# Mutating a minibinder against an Ariadne domain-containing protein

The target was an Ariadne domain-containing protein from Acariformes.

Target sequence: MNAREALKKYLFYYERWENHARSLRLEAQTLEQIKTRIHEKVMSNKGTWIDWQYLLDAASLLAKCRYTLQYTYPYAYYMESSRKQLFEYQQAQLEAEIENLSWKIERAETTDRGELENQMDIAEKRRSTLLKDFLSS

Starting binder sequence: MKKKKKKKKIQAIIEKLIEKPMDLMVKFLFSNSDNKEEFDKLTFEFFELLFELIEAVRKGSKKIQKLLKETFEIIKKMKKLLQ

Co-folded model of the target and the binder:
């Protein structure tokens, strides 16, 4: 592999890796803000009651999905071209599903619980599929 | 045939192995621990070991058992920092 091609792959991986690292930090801060709003609504008997453990489970899954993607970005450097397109498609699918999950968590007070549960299930299935492909030859 | 079954068993072990550090990283992300710099160092070491382990499995390297032991030690250190 020539130096120009190696640099392109490094820049691609670094940017995506860094975007997830930034999102992880921001999403942790957002979760604390949501926790505060839920607590205030409960104390004032206003609004929708949301189980904090359920929200923590959703946020934990979102973080695991981002760590999973971060594990896989350098992997594509060593991947044979015959597998690369499908693997990158699976990465992109998981990326889309976790952005939807992130959006629903941020708006948990107005998000239907069933819709959030469905999005969690979709994201976990895509994460599991990506990991199994990542670990296979 | 023996090689194929052994490789599949090792891959299943690795699948379970990577879930535990992710769980620990999530717990640490939401914690207020003073050990951030040390935990981040362990996380980076785990990433490096994981890439070496995956490559070793693909090549059928004899280093697999050594890398698995090193991975278990990293997980043990991560758990200790979260106590």
């Amino acid at each position: 592999m020539n130096a120009r091609e190696a640099l392109k792959k490094y820049l691609f991986y670094y940017e995506r890796w860094e975007n997830h690292a930034r999102s992880l930090r921001l999403e942790a801060q957002t979760l604390e803000q949501i926790k505060t709003r839920i607590h205030e609504k409960v104390m004032s008997n206003k609004g929708t009651w949301i189980d904090w453990q359920y929200l923590l489970d959703a946020a934990s899954l979102l973080a695991k999905c981002r760590y999973t993607l971060q594990y896989t970005y350098p992997y594509a450097y060593y991947m044979e071209s015959s597998r690369k397109q499908l693997f990158e498609y699976q990465q992109a699918q998981l990326e889309a599903e976790i952005e939807n999950l992130s959006w629903k968590i941020e708006r948990a007070e107005t998000t239907d619980r069933g819709e959030l549960e469905n999005q969690m299930d979709i994201a976990e299935k895509r994460r599991s599929t990506l990991l199994k492909d990542f670990l296979s030859s | 045939m023996k090689k194929k079954k052994k490789k599949k068993k090792i891959q299943a072990i690795i699948e379970k192995l990577i879930e535990k550090p992710m769980d620990l990283m999530v717990k640490f992300l939401f914690s207020n621990s003073d050990n951030k710099e040390e935990f981040d160092k362990l996380t980076f070491e785990f990433f490096e070991l994981l890439f070496e382990l995956i490559e070793a499995v693909r090549k059928g390297s004899k280093k697999i058992q050594k890398l698995l032991k090193e991975t278990f030690e990293i997980i043990k250190k991560m758990k200790k920092l979260l106590q």

Nothing was measured in the laboratory; every structure and outcome described here was a computed prediction.

## Gln11Leu

The Gln11Leu candidate looked like neither a better nor a worse predicted binder than the starting design, which remained the reference. On the binder's first helix, Gln11 had formed a hydrogen bond to the backbone of target Leu135. Leucine's side chain could not form that bond and only grazed Leu135, while binder Ile14 lost contact with the same residue. The hydrogen bond therefore seemed dispensable.

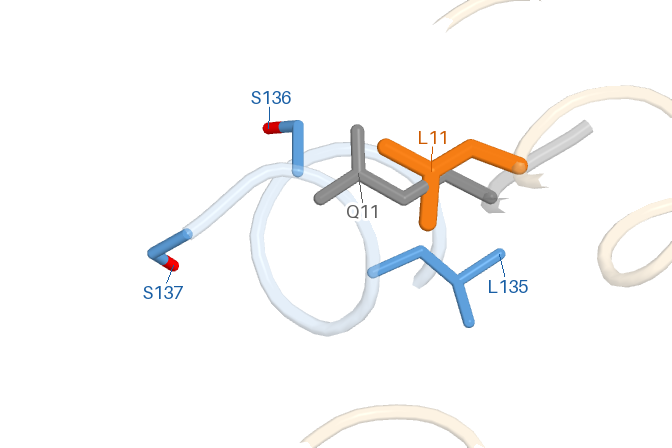
Gln11Leu, with the old side chain in gray, the new one in orange, and target Leu135, Ser136 and Ser137 in blue. These views use one predicted model apiece and draw its polar contacts as dashes; the text counts only contacts that most of the models share.

## Met22Asp

In this model, Met22Asp appeared to leave the binder far worse at binding the target, and it was discarded. Met22, on the first helix, had rested against target Thr68 and Tyr71. Aspartate instead formed a salt bridge with target Arg127, while binder Glu19 lost its bridges to target Lys64 and Arg127. The new ion pair probably could not repay the loss of both nonpolar contact and a neighbor's existing bridges.

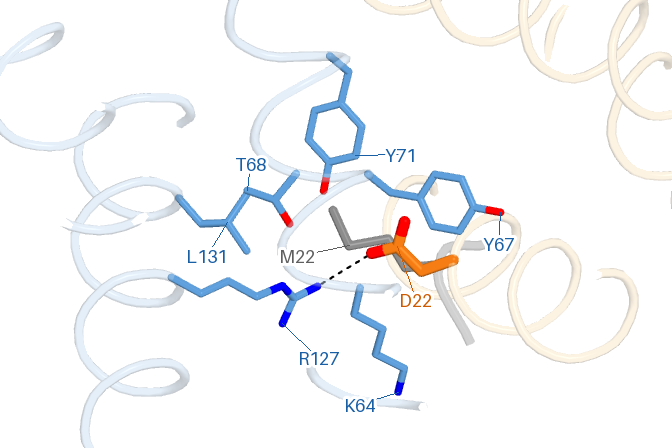
Met22Asp with target Lys64, Tyr67, Thr68, Tyr71 and Arg127.

## Phe51Asn

On this prediction, Phe51Asn made binding about the same, so the reference stood. Phe51, on the binder's second helix, had leaned against target Pro74. The smaller, polar asparagine only brushed target Tyr71, Pro74 and Tyr75, suggesting that the aromatic ring had contributed little.

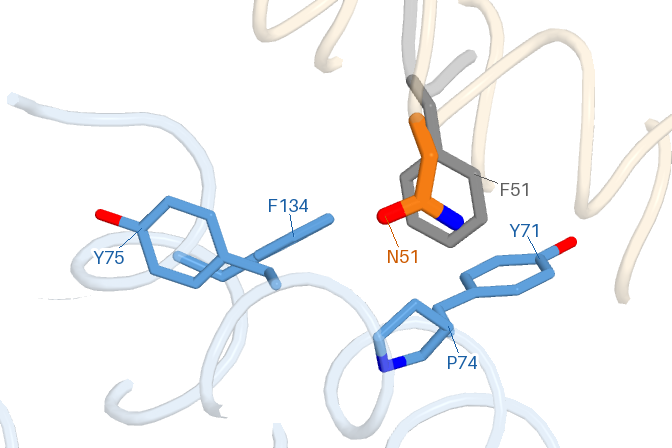
Phe51Asn with target Tyr71, Pro74, Tyr75 and Phe134.

## Phe51Lys

Phe51Lys was set against the reference, and its predicted binding was found to be inferior, so phenylalanine stayed. Lysine gave up the contact with target Pro74 and found no lasting partner, and binder Ile14 parted from target Leu135. Similar losses had been tolerated in earlier candidates, so the contacts did not explain the decline. The added positive charge may have been responsible.

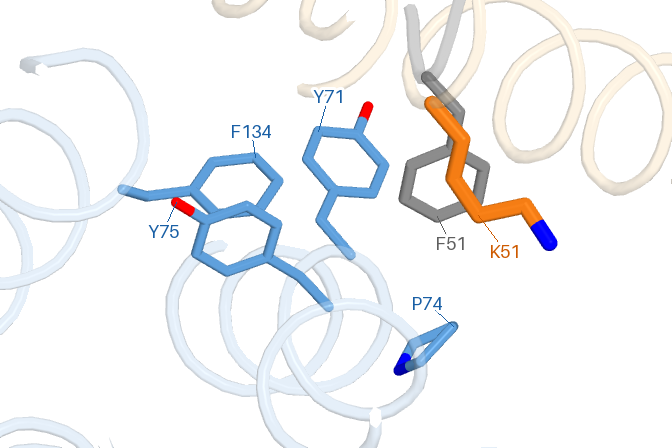
Phe51Lys with target Tyr71, Pro74, Tyr75 and Phe134.

## Asp23Asn

The Asp23Asn candidate, set against the reference, was predicted to be an equivalent binder and was not retained. On the first helix, the salt bridge from Asp23 to target Lys64 became a hydrogen bond from the similarly shaped, neutral asparagine. A polar partner for the lysine apparently sufficed here. Binder Arg58 also lost its hydrogen bond to target Tyr75 without evident cost.

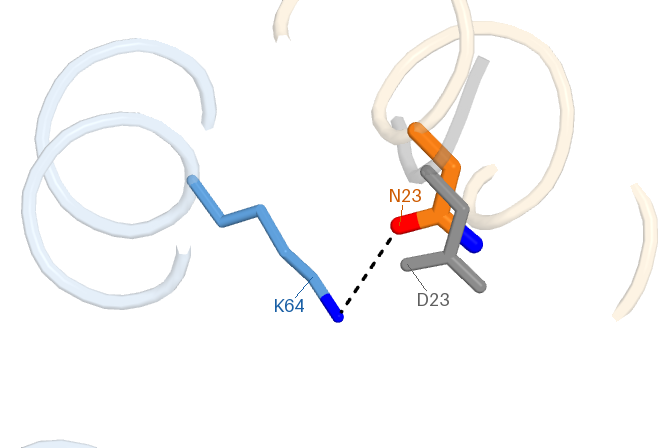
Asp23Asn beside target Lys64.

## Phe47Val

Phe47Val looked like neither a better nor a worse binder in the prediction, and the reference was unchanged. Valine on the second helix still met target Tyr71, as phenylalanine had. Binder Ile18 also reached that tyrosine, and binder Phe44 reached target Trp17. Either a small hydrophobic side chain was enough, or these new contacts offset the missing ring.

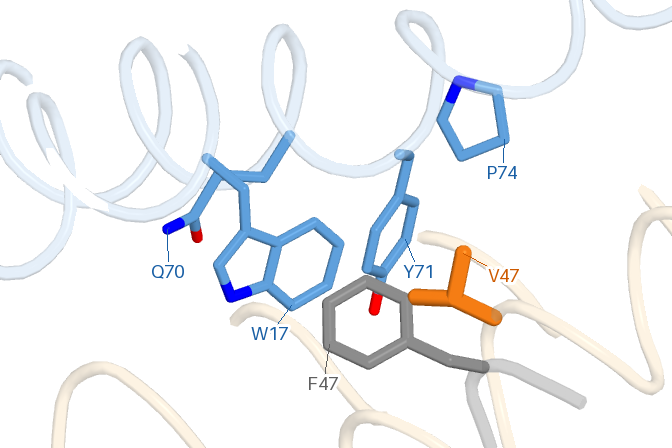
Phe47Val with target Trp17, Gln70, Tyr71 and Pro74.

## Glu15Phe

As modelled, Glu15Phe left the binder no better or worse at binding, and it was set aside. Glu15, on the first helix, had lain against target Lys132 and Leu135 without forming a salt bridge. Phenylalanine kept those contacts and added target Leu131. The position seemed to offer surface contact more than charge pairing, and enlarging that surface brought no clear benefit.

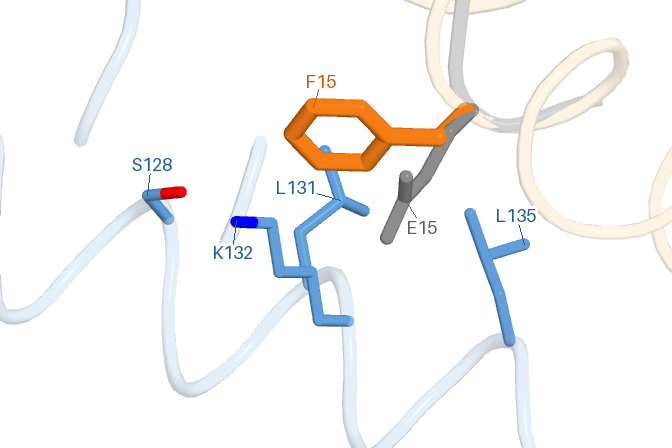
Glu15Phe with target Ser128, Leu131, Lys132 and Leu135.

## Met22Arg

On this prediction, Met22Arg made binding far weaker, and it was rejected. Methionine had fitted against target Thr68 and Tyr71, but with arginine the binder could not be placed reliably, so no new contacts could be read. A long, positive side chain was plausibly unwelcome near target Lys64 and Arg127. Since aspartate had also fared badly, the position appeared to need a nonpolar residue.

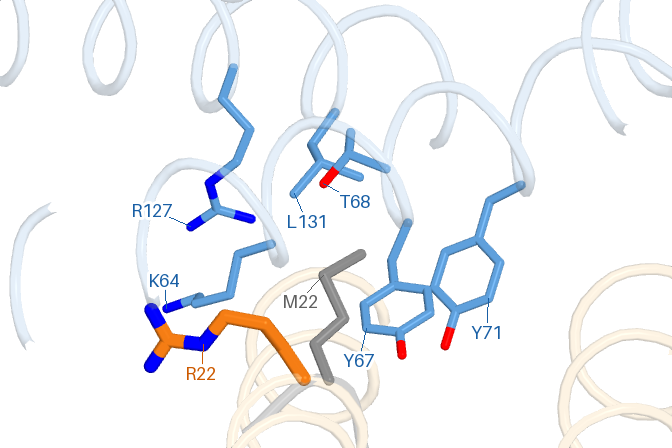
Met22Arg laid onto the reference's pose, with target Lys64, Thr68, Tyr71 and Arg127.

## Leu29Phe

When Leu29Phe was compared with the reference, its computed binding proved far inferior, so leucine stayed. Leu29, on the first helix, had touched target Ala28. Phenylalanine also reached target Leu31 and Ala63, but binder Phe30 lost target Ala59, and binder Leu50 lost target Phe134. The ring may have been too bulky for this spot between target helices, disturbing the binder's fit even while gaining contacts of its own.

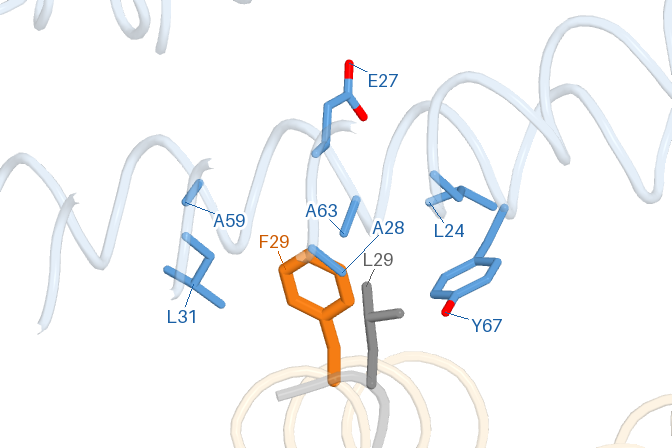
Leu29Phe with target Leu24, Ala28, Leu31, Ala59 and Ala63.

## Lys7Ala

The Lys7Ala candidate was an equivalent predicted binder to the reference and was not carried forward. Lys7, early in the first helix, had only skimmed Ser137 in the target's terminal loop, and alanine made no persistent contact. Binder Ile18 and Ile54 gained contacts with target Tyr71 and Tyr75, respectively, to no clear effect. The lysine was probably too peripheral to matter much.

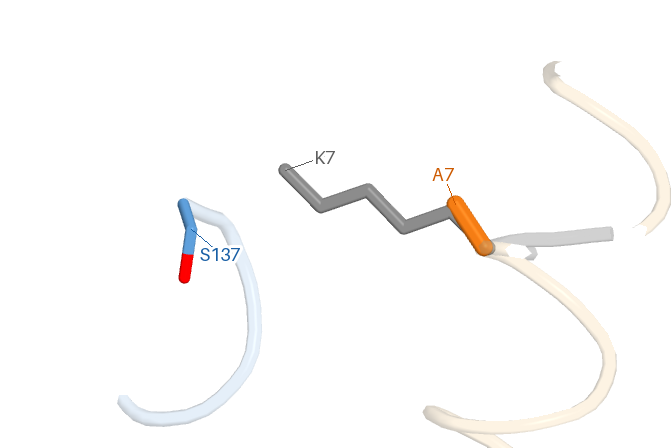
Lys7Ala beside target Ser137.

## Leu50Ile

Leu50Ile looked like neither a stronger nor a weaker predicted binder, leaving the reference in place. Leu50, on the second helix, had sat against target Phe134. Isoleucine, which branches closer to the backbone, held no consistent contact. Binder Ile18 and Phe47 newly met target Tyr71 and Trp17, respectively, so the loss was presumably either minor or compensated.

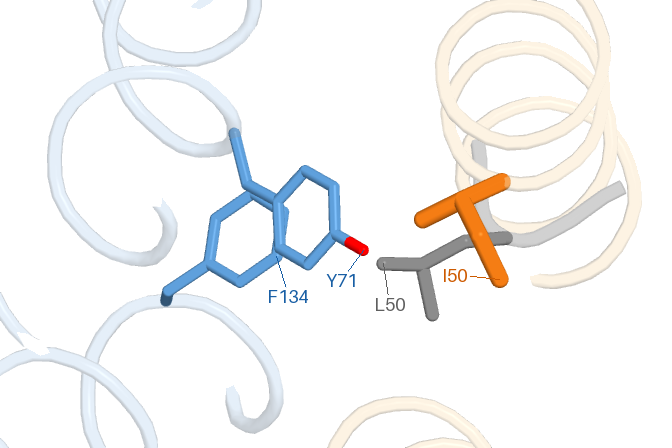
Leu50Ile with target Tyr71 and Phe134.

## Gln11Glu

In this model, Gln11Glu appeared to leave binding no better or worse, and it was not kept. Glutamate lacks glutamine's amide donor, and the hydrogen bond to the target's Leu135 backbone gave way to glancing contact with Leu135 and Ser136. Together with the leucine result, this suggested that binder position 11 tolerated quite different chemistries.

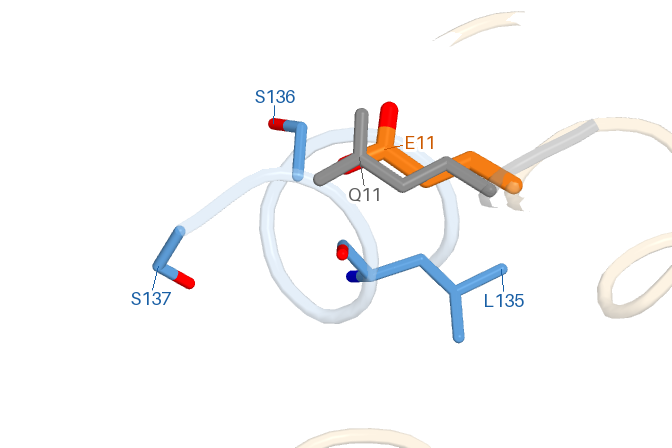
Gln11Glu with target Leu135, Ser136 and Ser137.

## Glu19Arg

Glu19Arg was predicted to make binding far weaker and was discarded. Glu19, on the first helix, had formed salt bridges with target Lys64 and Arg127. With arginine, no trustworthy arrangement of the complex emerged. The likely cause was charge reversal, which would put a positive group between two positive target side chains and turn attraction into repulsion.

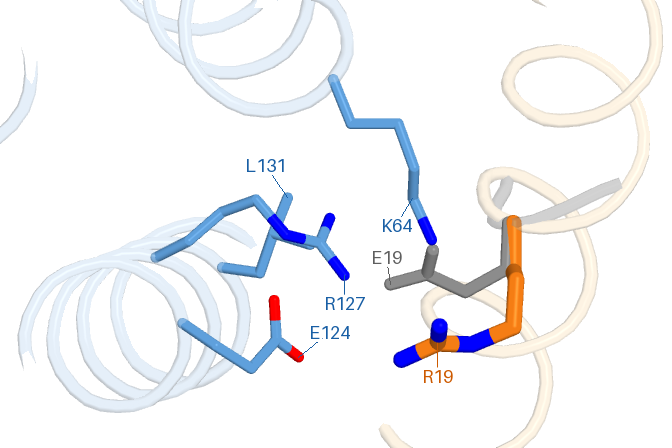
Glu19Arg laid onto the reference's pose, with target Lys64, Glu124, Arg127 and Leu131.

## Phe44Asp

Phe44Asp was set against the reference, and its predicted binding was found to be superior, making it the new reference. Phe44, on the second helix, had had no stable partner on the target. Aspartate formed a hydrogen bond with target Tyr71, whose hydroxyl suits a carboxylate, and binder Thr43 settled against the same tyrosine. These gains apparently outweighed the contacts that binder Leu50, Phe51 and Arg58 lost with target Phe134, Pro74 and Tyr75, respectively.

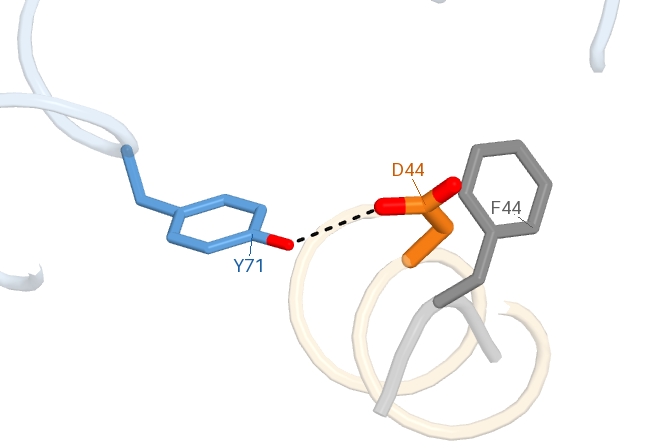
Phe44Asp beside target Tyr71.

## Leu29Val

The Leu29Val candidate, set against the reference now carrying Asp44, was a weaker predicted binder and was dropped. In that reference, Leu29 touched target Leu24 and Ala28. The shorter valine kept Leu24 but exchanged Ala28 for target Tyr67, and binder Ile18 lost target Leu131. With both a larger and a smaller hydrophobic residue disfavored, the site seemed to select for leucine's size and shape.

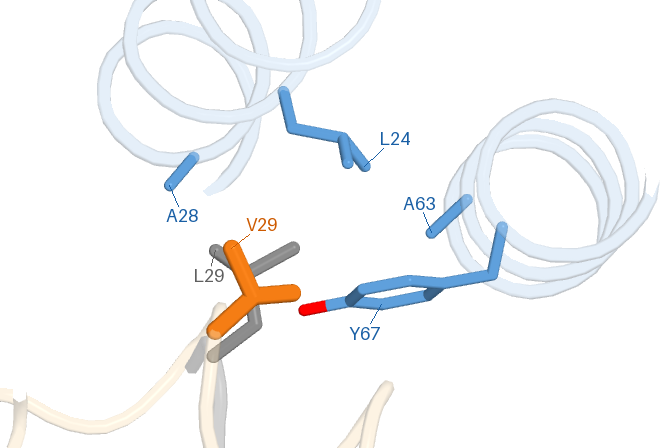
Leu29Val with target Leu24, Ala28, Ala63 and Tyr67.

## Phe47Trp

Phe47Trp looked like neither a better nor a worse binder than the reference in the model, so phenylalanine was retained. Tryptophan lay against target Tyr71 just as phenylalanine had, and no other contacts changed. Valine had also been tolerated on the starting design, suggesting that this position accepted hydrophobic side chains of very different sizes.

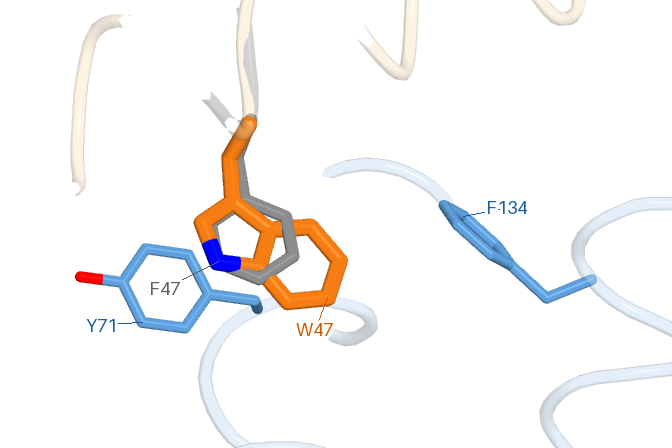
Phe47Trp with target Tyr71 and Phe134.

## Met22Leu

In this model, Met22Leu appeared to leave the binder better at binding the target, and the candidate became the reference. Met22 had by then been touching target Lys64, Tyr67 and Thr68. Leucine kept Lys64 and Tyr67, while binder Ile18 gained target Leu135. Unlike aspartate and arginine, leucine preserved the position's nonpolar character, and being less flexible than methionine, it may have been easier to hold in place. The contacts alone did not establish the reason.

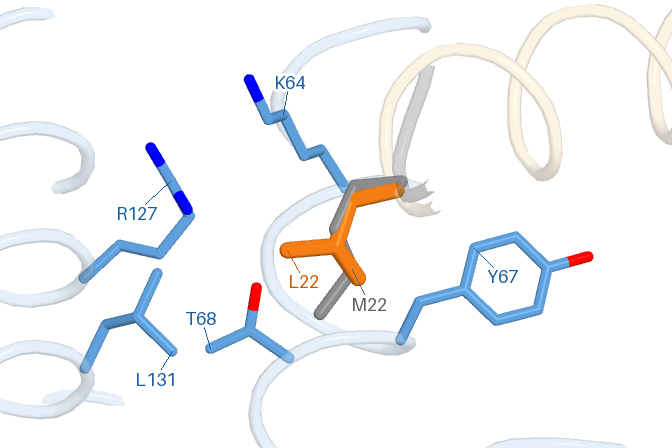
Met22Leu with target Lys64, Tyr67, Thr68, Arg127 and Leu131.

## Met22Leu/Phe44Asp

The best design overall carried Met22Leu/Phe44Asp. It was predicted to bind far better than the starting design, with a confidently modelled interface.

Final binder sequence: MKKKKKKKKIQAIIEKLIEKPLDLMVKFLFSNSDNKEEFDKLTDEFFELLFELIEAVRKGSKKIQKLLKETFEIIKKMKKLLQ

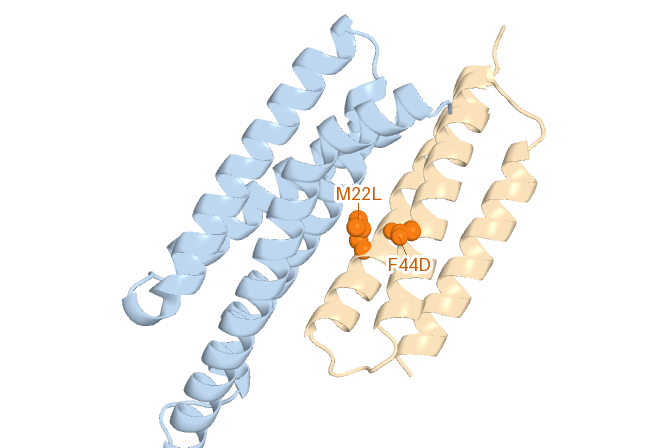
The whole final complex, with the target in pale blue, the binder in pale orange and the Met22Leu/Phe44Asp side chains as orange spheres.

The predictions were most demanding along the binder's first helix. They favored glutamate at position 19 facing target Lys64 and Arg127, a nonpolar residue at 22, preferably leucine, and leucine at 29 against target Leu24 and Ala28. Position 23 accepted either aspartate or asparagine. Binder Ile14, Ile18, Met25, Val26 and Phe30, with Ile54 on the second helix, supplied further hydrophobic contact but were never mutated, so their preferences remained untested.

On the second helix, the predictions favored aspartate at 44 as a hydrogen-bond acceptor for target Tyr71, beside a hydrophobic residue at 47 whose size mattered little. The mutations tried at binder positions 7, 11, 15 and 50 made little difference. The changes to avoid, on these predictions, were charge reversal at 19, either charge at 22, a bulkier or shorter side chain at 29, and lysine at 51.